Fitting a minibinder to a Photorhabdus protein

A tyrosine on a target helix sat where two helices of an 84-residue minibinder met, offering both a ring to lean on and a hydrogen-bond partner. The target was a protein, or possibly one domain, encoded in genome segment 8/17 of Photorhabdus luminescens subsp. laumondii TTO1. All structures and outcomes here were computed predictions, never measured in an assay.

Target sequence: MAHIQLGNGEIINLTEAETRNSREAKGGYVYMLDNIAYKPMNLNNSIKSVFKNCDRSYGLPSVYLDVFNAKFSFQGSNGIDRNDDATIIKMKRIDTSNNSGNHFFQISHGGRANLENFINNESDKERLKRILRALCAARESNLKDIQGFYSSKGSNPILFCDIHCGTTPSLEIEELIEYTQNRMKNSLDD

Starting binder, the first incumbent: SRRRGGGRFGDDDRFYEAAVALVAAQAKRLLRAGRMDDAVAHIREVFADADDGDREFLRDILAELAYDLRDNPELAEAFFRRLR

The two are predicted to dock like this:
Amino acid sequence: MAHIQLGNGEIINLTEAETRNSREAKGGYVYMLDNIAYKPMNLNNSIKSVFKNCDRSYGLPSVYLDVFNAKFSFQGSNGIDRNDDATIIKMKRIDTSNNSGNHFFQISHGGRANLENFINNESDKERLKRILRALCAARESNLKDIQGFYSSKGSNPILFCDIHCGTTPSLEIEELIEYTQNRMKNSLDD
Amino acid sequence: SRRRGGGRFGDDDRFYEAAVALVAAQAKRLLRAGRMDDAVAHIREVFADADDGDREFLRDILAELAYDLRDNPELAEAFFRRLR
């Protein structure tokens, strides 16, 4: 029943989408179609530009593909159909099945050790540079509850998701940066 | 530093707080590197499509920057003048 109507009249039908509960989302759900996730939100125009340009402006490689205004039709908590203005966050839906090479991490939930193993096993210098750049961007942005995906293949070894910011740098991120710098230093000495 | 996500607010506050922090941190980094024109351009790019609903967002970014740059209030004031 839910759908997104774009400014050009195009409709994204969410009826067959898999859903996940989300308190953040307008209507209470994130909608997943194949390799795309849609999260309806209430965001100001300028805030959408921040997340739309997350990598370009802040160096944070992320799952965010687009952030745009649309009409969102859904059934409200009182049972009344709604057709609201919304900000739609369009995201990559990362495949973490076996043999995908992609893995979820959350630093506060054992993700630090997983990332250390990932970094230690990475042999490509350009990928190590990209890992370091992503970790440094997370530090500079004071990310908290840092989570995302790491990938053994392709050009994007780390993609952040659910970006949140605190007021102080994470100690774990500082230690991961040092770990990565030491890994790169030892590789160069070879 | 101001807390906006410390109480019971809606989920929108997490994205709002992250956006304020991201913009302020980037502007601070540029200002401390002596790149005033780039810091101004960054703010103007963020607000290129702004409407009246974005006034609070800009105010909160500038408040965060004023606090973060309290060791150099002249730099902060010079930046704020450029934005007017």

Round 1 changed the binder's A to E at position 18 and F to I at position 47. As I read the prediction, this was a large loss for binding. Binder A18 had grazed target F51 and I163, and binder F47 had rested on target S46, but the variant could not be placed reliably. A charge beside greasy residues may have been responsible, though neither mutation was isolated.

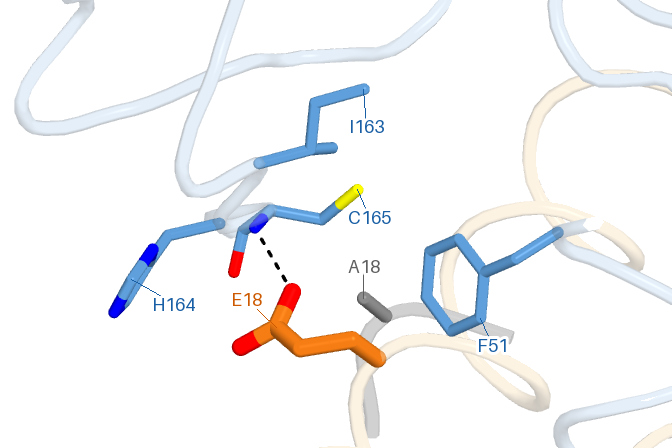
A to E at position 18, with the old side chain gray, the new orange, and target F51, I163, H164 and C165 blue. Dashes in these pictures mark polar contacts in a single prediction; the text goes by what most predictions agree on, which may be fewer bonds.

Round 2 tried D to E at position 12, Y to L at position 16 and L to F at position 22. Should all three be made, recognition was predicted to deteriorate sharply. Position 22 traded target F51 and C165 for C54, L60 and S141, the binder shifted, and its Q26 lost a hydrogen bond to target S57.

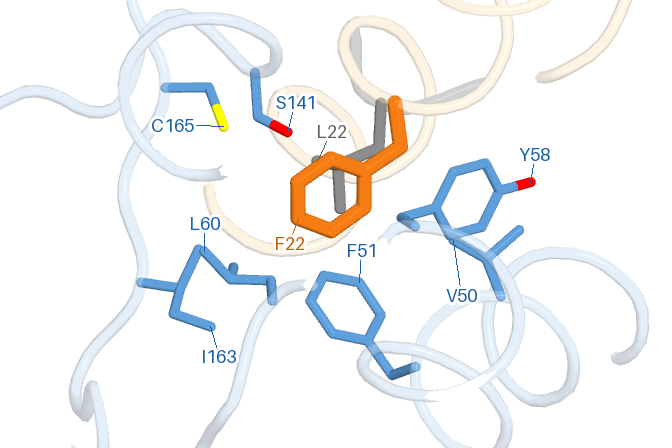
L to F at position 22, among target V50, F51, Y58 and L60.

For round 3, F to L at position 15 and F to W at position 47, the model expected binding to hold. Binder L15 still reached target M41 and F51, while binder W47 let go of target S46. The incumbent stayed.

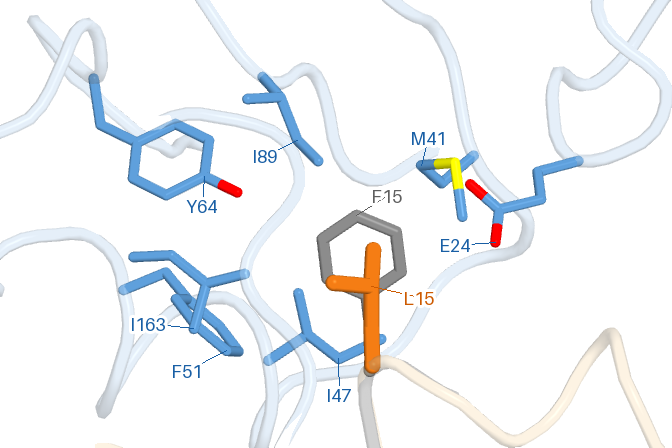
F to L at position 15, with target M41, I47 and F51.

Round 4, D to F at position 12, struck me as a non-event for predicted binding. Either side chain merely brushed target E24, and the mutation was dropped.

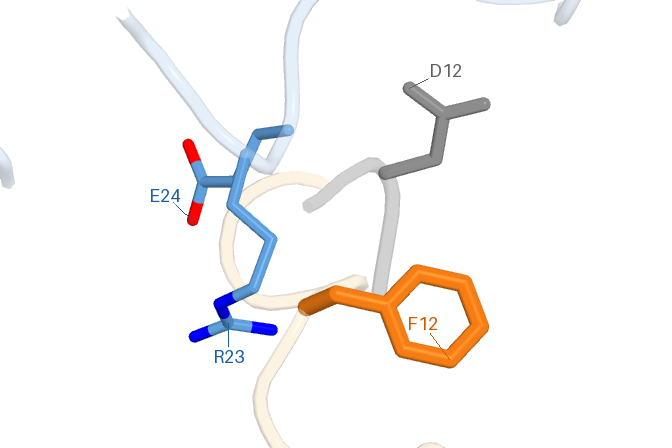
D to F at position 12, near target R23 and E24.

With round 5's L to E at position 22, recognition was expected to deteriorate badly. The leucine had nestled among target V50, F51, Y58 and C165, whereas glutamate left no dependable binding arrangement. Burying a charge there was probably too costly.

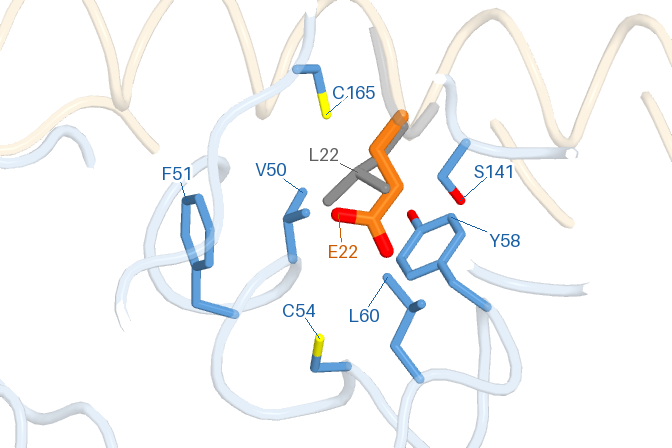
L to E at position 22, overlaid on the earlier pose beside target V50, F51 and Y58.

For round 6, F to M at position 15, the model expected binding to rise. Methionine kept target F51 and I89 and exchanged M41 for I47, although binder R14 lost its hydrogen bond to target H164. A flexible, unbranched chain perhaps fitted this hydrophobic patch better than phenylalanine or leucine. This became the incumbent.

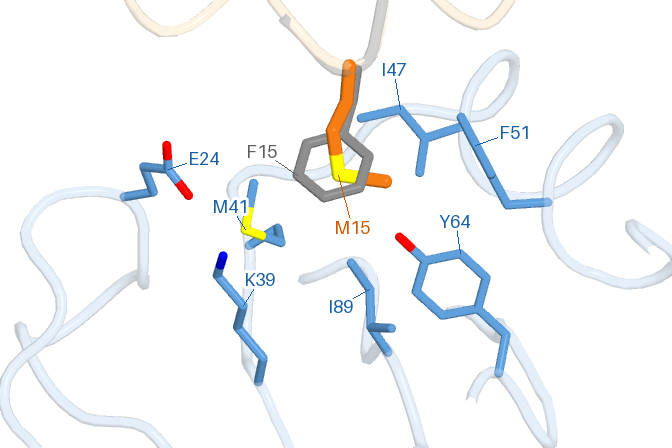
F to M at position 15, with target M41, I47, F51 and I89.

Round 7 paired D to E at position 12 with Y to H at position 16, by my reading a gain for predicted binding. Position 12 stayed peripheral, while position 16 moved from target S46 to I47. Binder M15 swapped target I47 for L43, and binder A19 gained target I47 and F51. Both mutations joined the incumbent, with the credit unresolved.

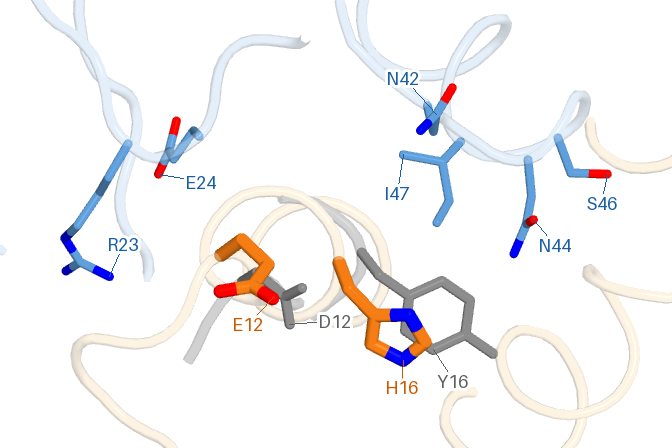
D to E at position 12 and Y to H at position 16, with target E24, N42, S46 and I47.

Round 8 made L to F at position 22 alone, and modelled recognition deteriorated steeply. The ring added target F51, L60 and S141 but left C165, and binder R29 came off target E140. Despite its wider reach, it may have been too bulky and rigid.

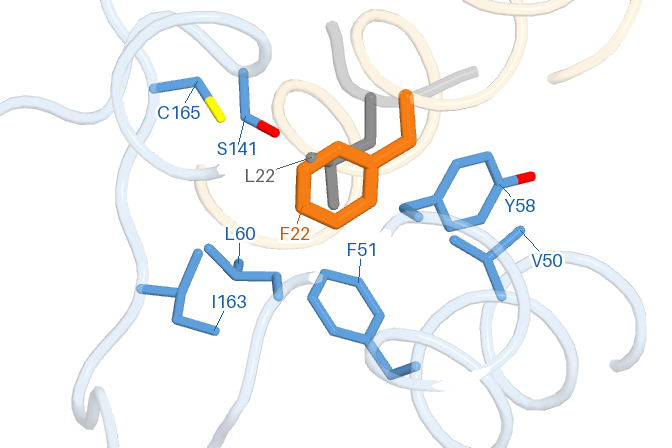
L to F at position 22, beside target Y58, L60, S141 and C165.

For round 9, G to V at position 10, A to Q at position 25 and E to Q at position 45, the model expected binding to fall a long way. Of the new residues only Q25 engaged the target, at N142 and G166. The binder shifted and its H16 left target I47, though no single mutation could be blamed.

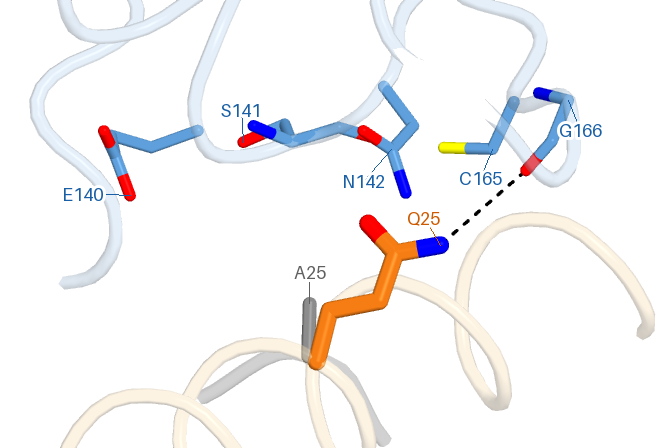
A to Q at position 25, with target E140, N142 and G166.

Round 10 combined L to I at position 22, V to I at position 46 and D to I at position 49. I saw a heavy loss in the computed binding. Position 22 left target C165, positions 46 and 49 lost backbone hydrogen bonds to target S46 and N45, and the binder moved.

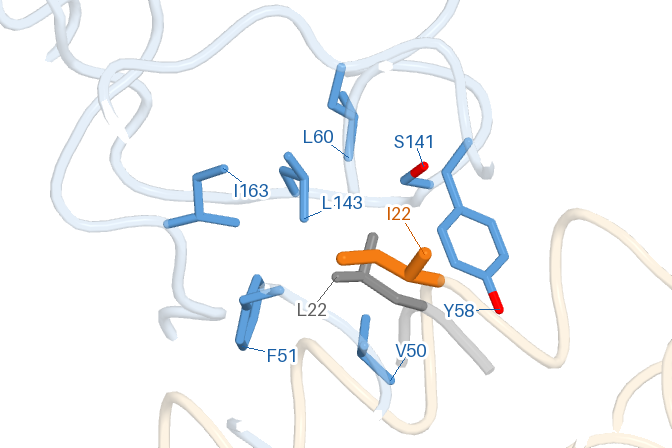
L to I at position 22, among target V50, F51, Y58 and L60.

Should round 11's G to L at position 53 be made, recognition was forecast to worsen. The glycine's backbone had hydrogen-bonded to target N44; leucine found no lasting partner, and the binder shifted. That close approach may have left little room for a side chain.

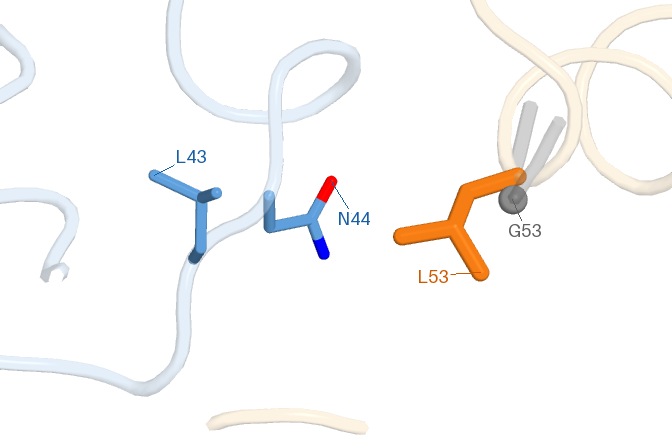
G to L at position 53, by target L43 and N44.

For round 12, F to M at position 47, the model expected binding to fall. Contact with target S46 vanished and the binder repositioned. Tryptophan had lost that contact in round 3 without net cost, albeit alongside another mutation, so this contact alone did not explain the result.

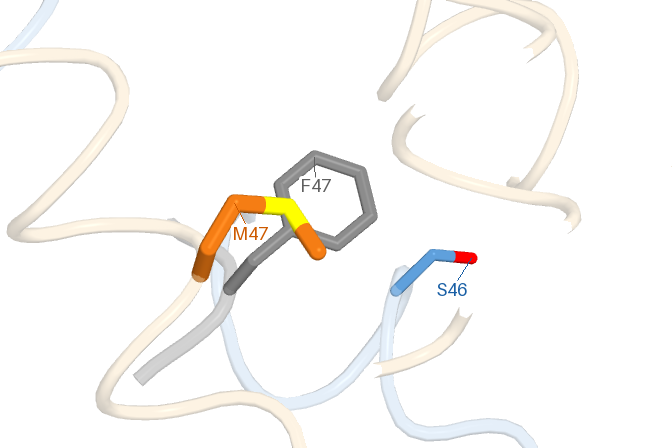
F to M at position 47, next to target S46.

Round 13, D to Y at position 54, was to my eye a major loss for predicted binding. Aspartate had hydrogen-bonded to both backbone and side chain of target S46, which tyrosine only skimmed as the binder shifted. A bulky ring presumably could not mimic the compact carboxylate.

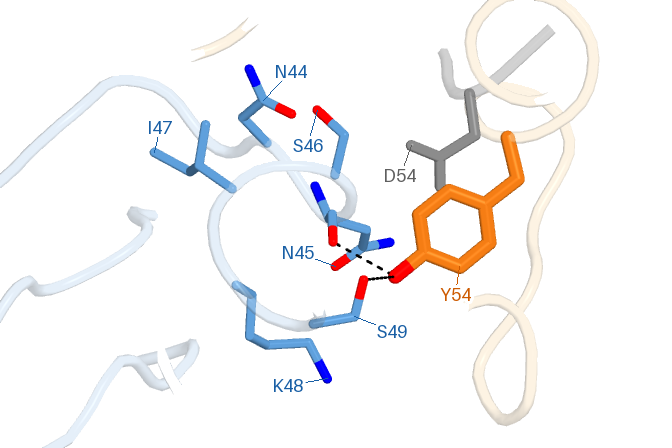
D to Y at position 54, with target N44, S46 and I47.

Round 14 took the incumbent, still round 7's, and made R to A at position 14, A to H at position 21 and L to M at position 22. With these, recognition was predicted to improve. Binder A14 gave up a hydrogen bond to target H164, binder H21 extended from target C165 to G166 and T167, and binder M22 kept leucine's partners. Binder A18 also settled against target H164 and C165. The three joined the incumbent as a set.

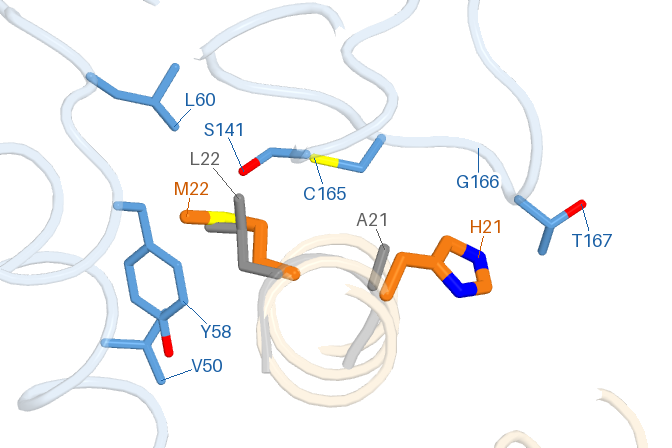
L to M at position 22 and A to H at position 21, with target V50, Y58, C165 and T167.

For round 15, E to F at position 12, M to V at position 22 and R to H at position 29, the model expected binding to plunge. Binder E12 had by then been hydrogen-bonding to target N42, and binder M22 had lain against target V50, Y58 and C165. No trustworthy complex emerged, leaving the cause open.

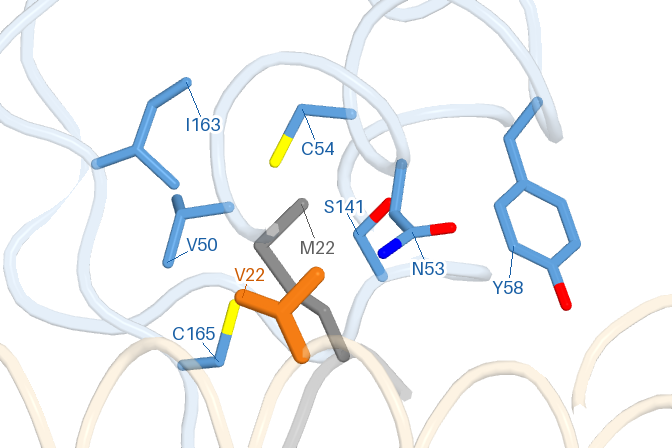
M to V at position 22, with target V50, Y58 and C165.

Round 14's design was the best overall, predicted to bind far better than the start: SRRRGGGRFGDEDAMHEAAVHMVAAQAKRLLRAGRMDDAVAHIREVFADADDGDREFLRDILAELAYDLRDNPELAEAFFRRLR

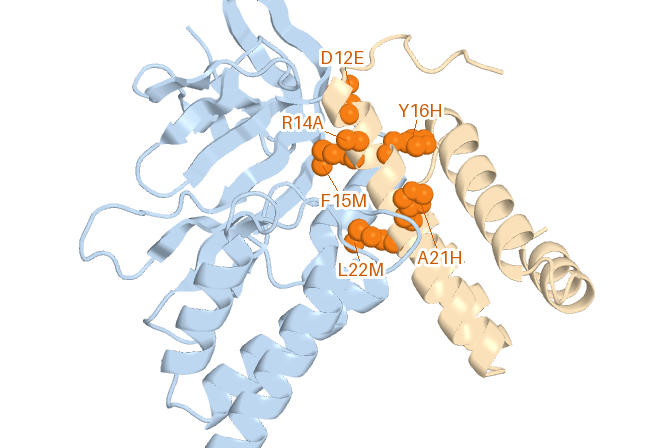
The final complex, target pale blue and binder pale orange, with side chains changed from the start as orange spheres.

The predictions favored a hydrophobic face on the binder's first helix: methionine at position 15 against target M41, L43, F51 and I89, alanines at 18 and 19, and leucine or methionine at 22 against target V50, Y58 and C165. Binder E12, A14, H16 and H21 were favored only in combinations. Polar anchors completed the interface, with binder Q26 and H42 around target Y58, and binder G53 and D54 at target N44 and S46, where binder F47 and F57 also leaned on the serine.

They disfavored glutamate or phenylalanine at binder position 22, bulk at 53 or 54, and methionine at 47. Glutamate at 18 and beta-branched residues at 22 looked risky too, but were never tried alone.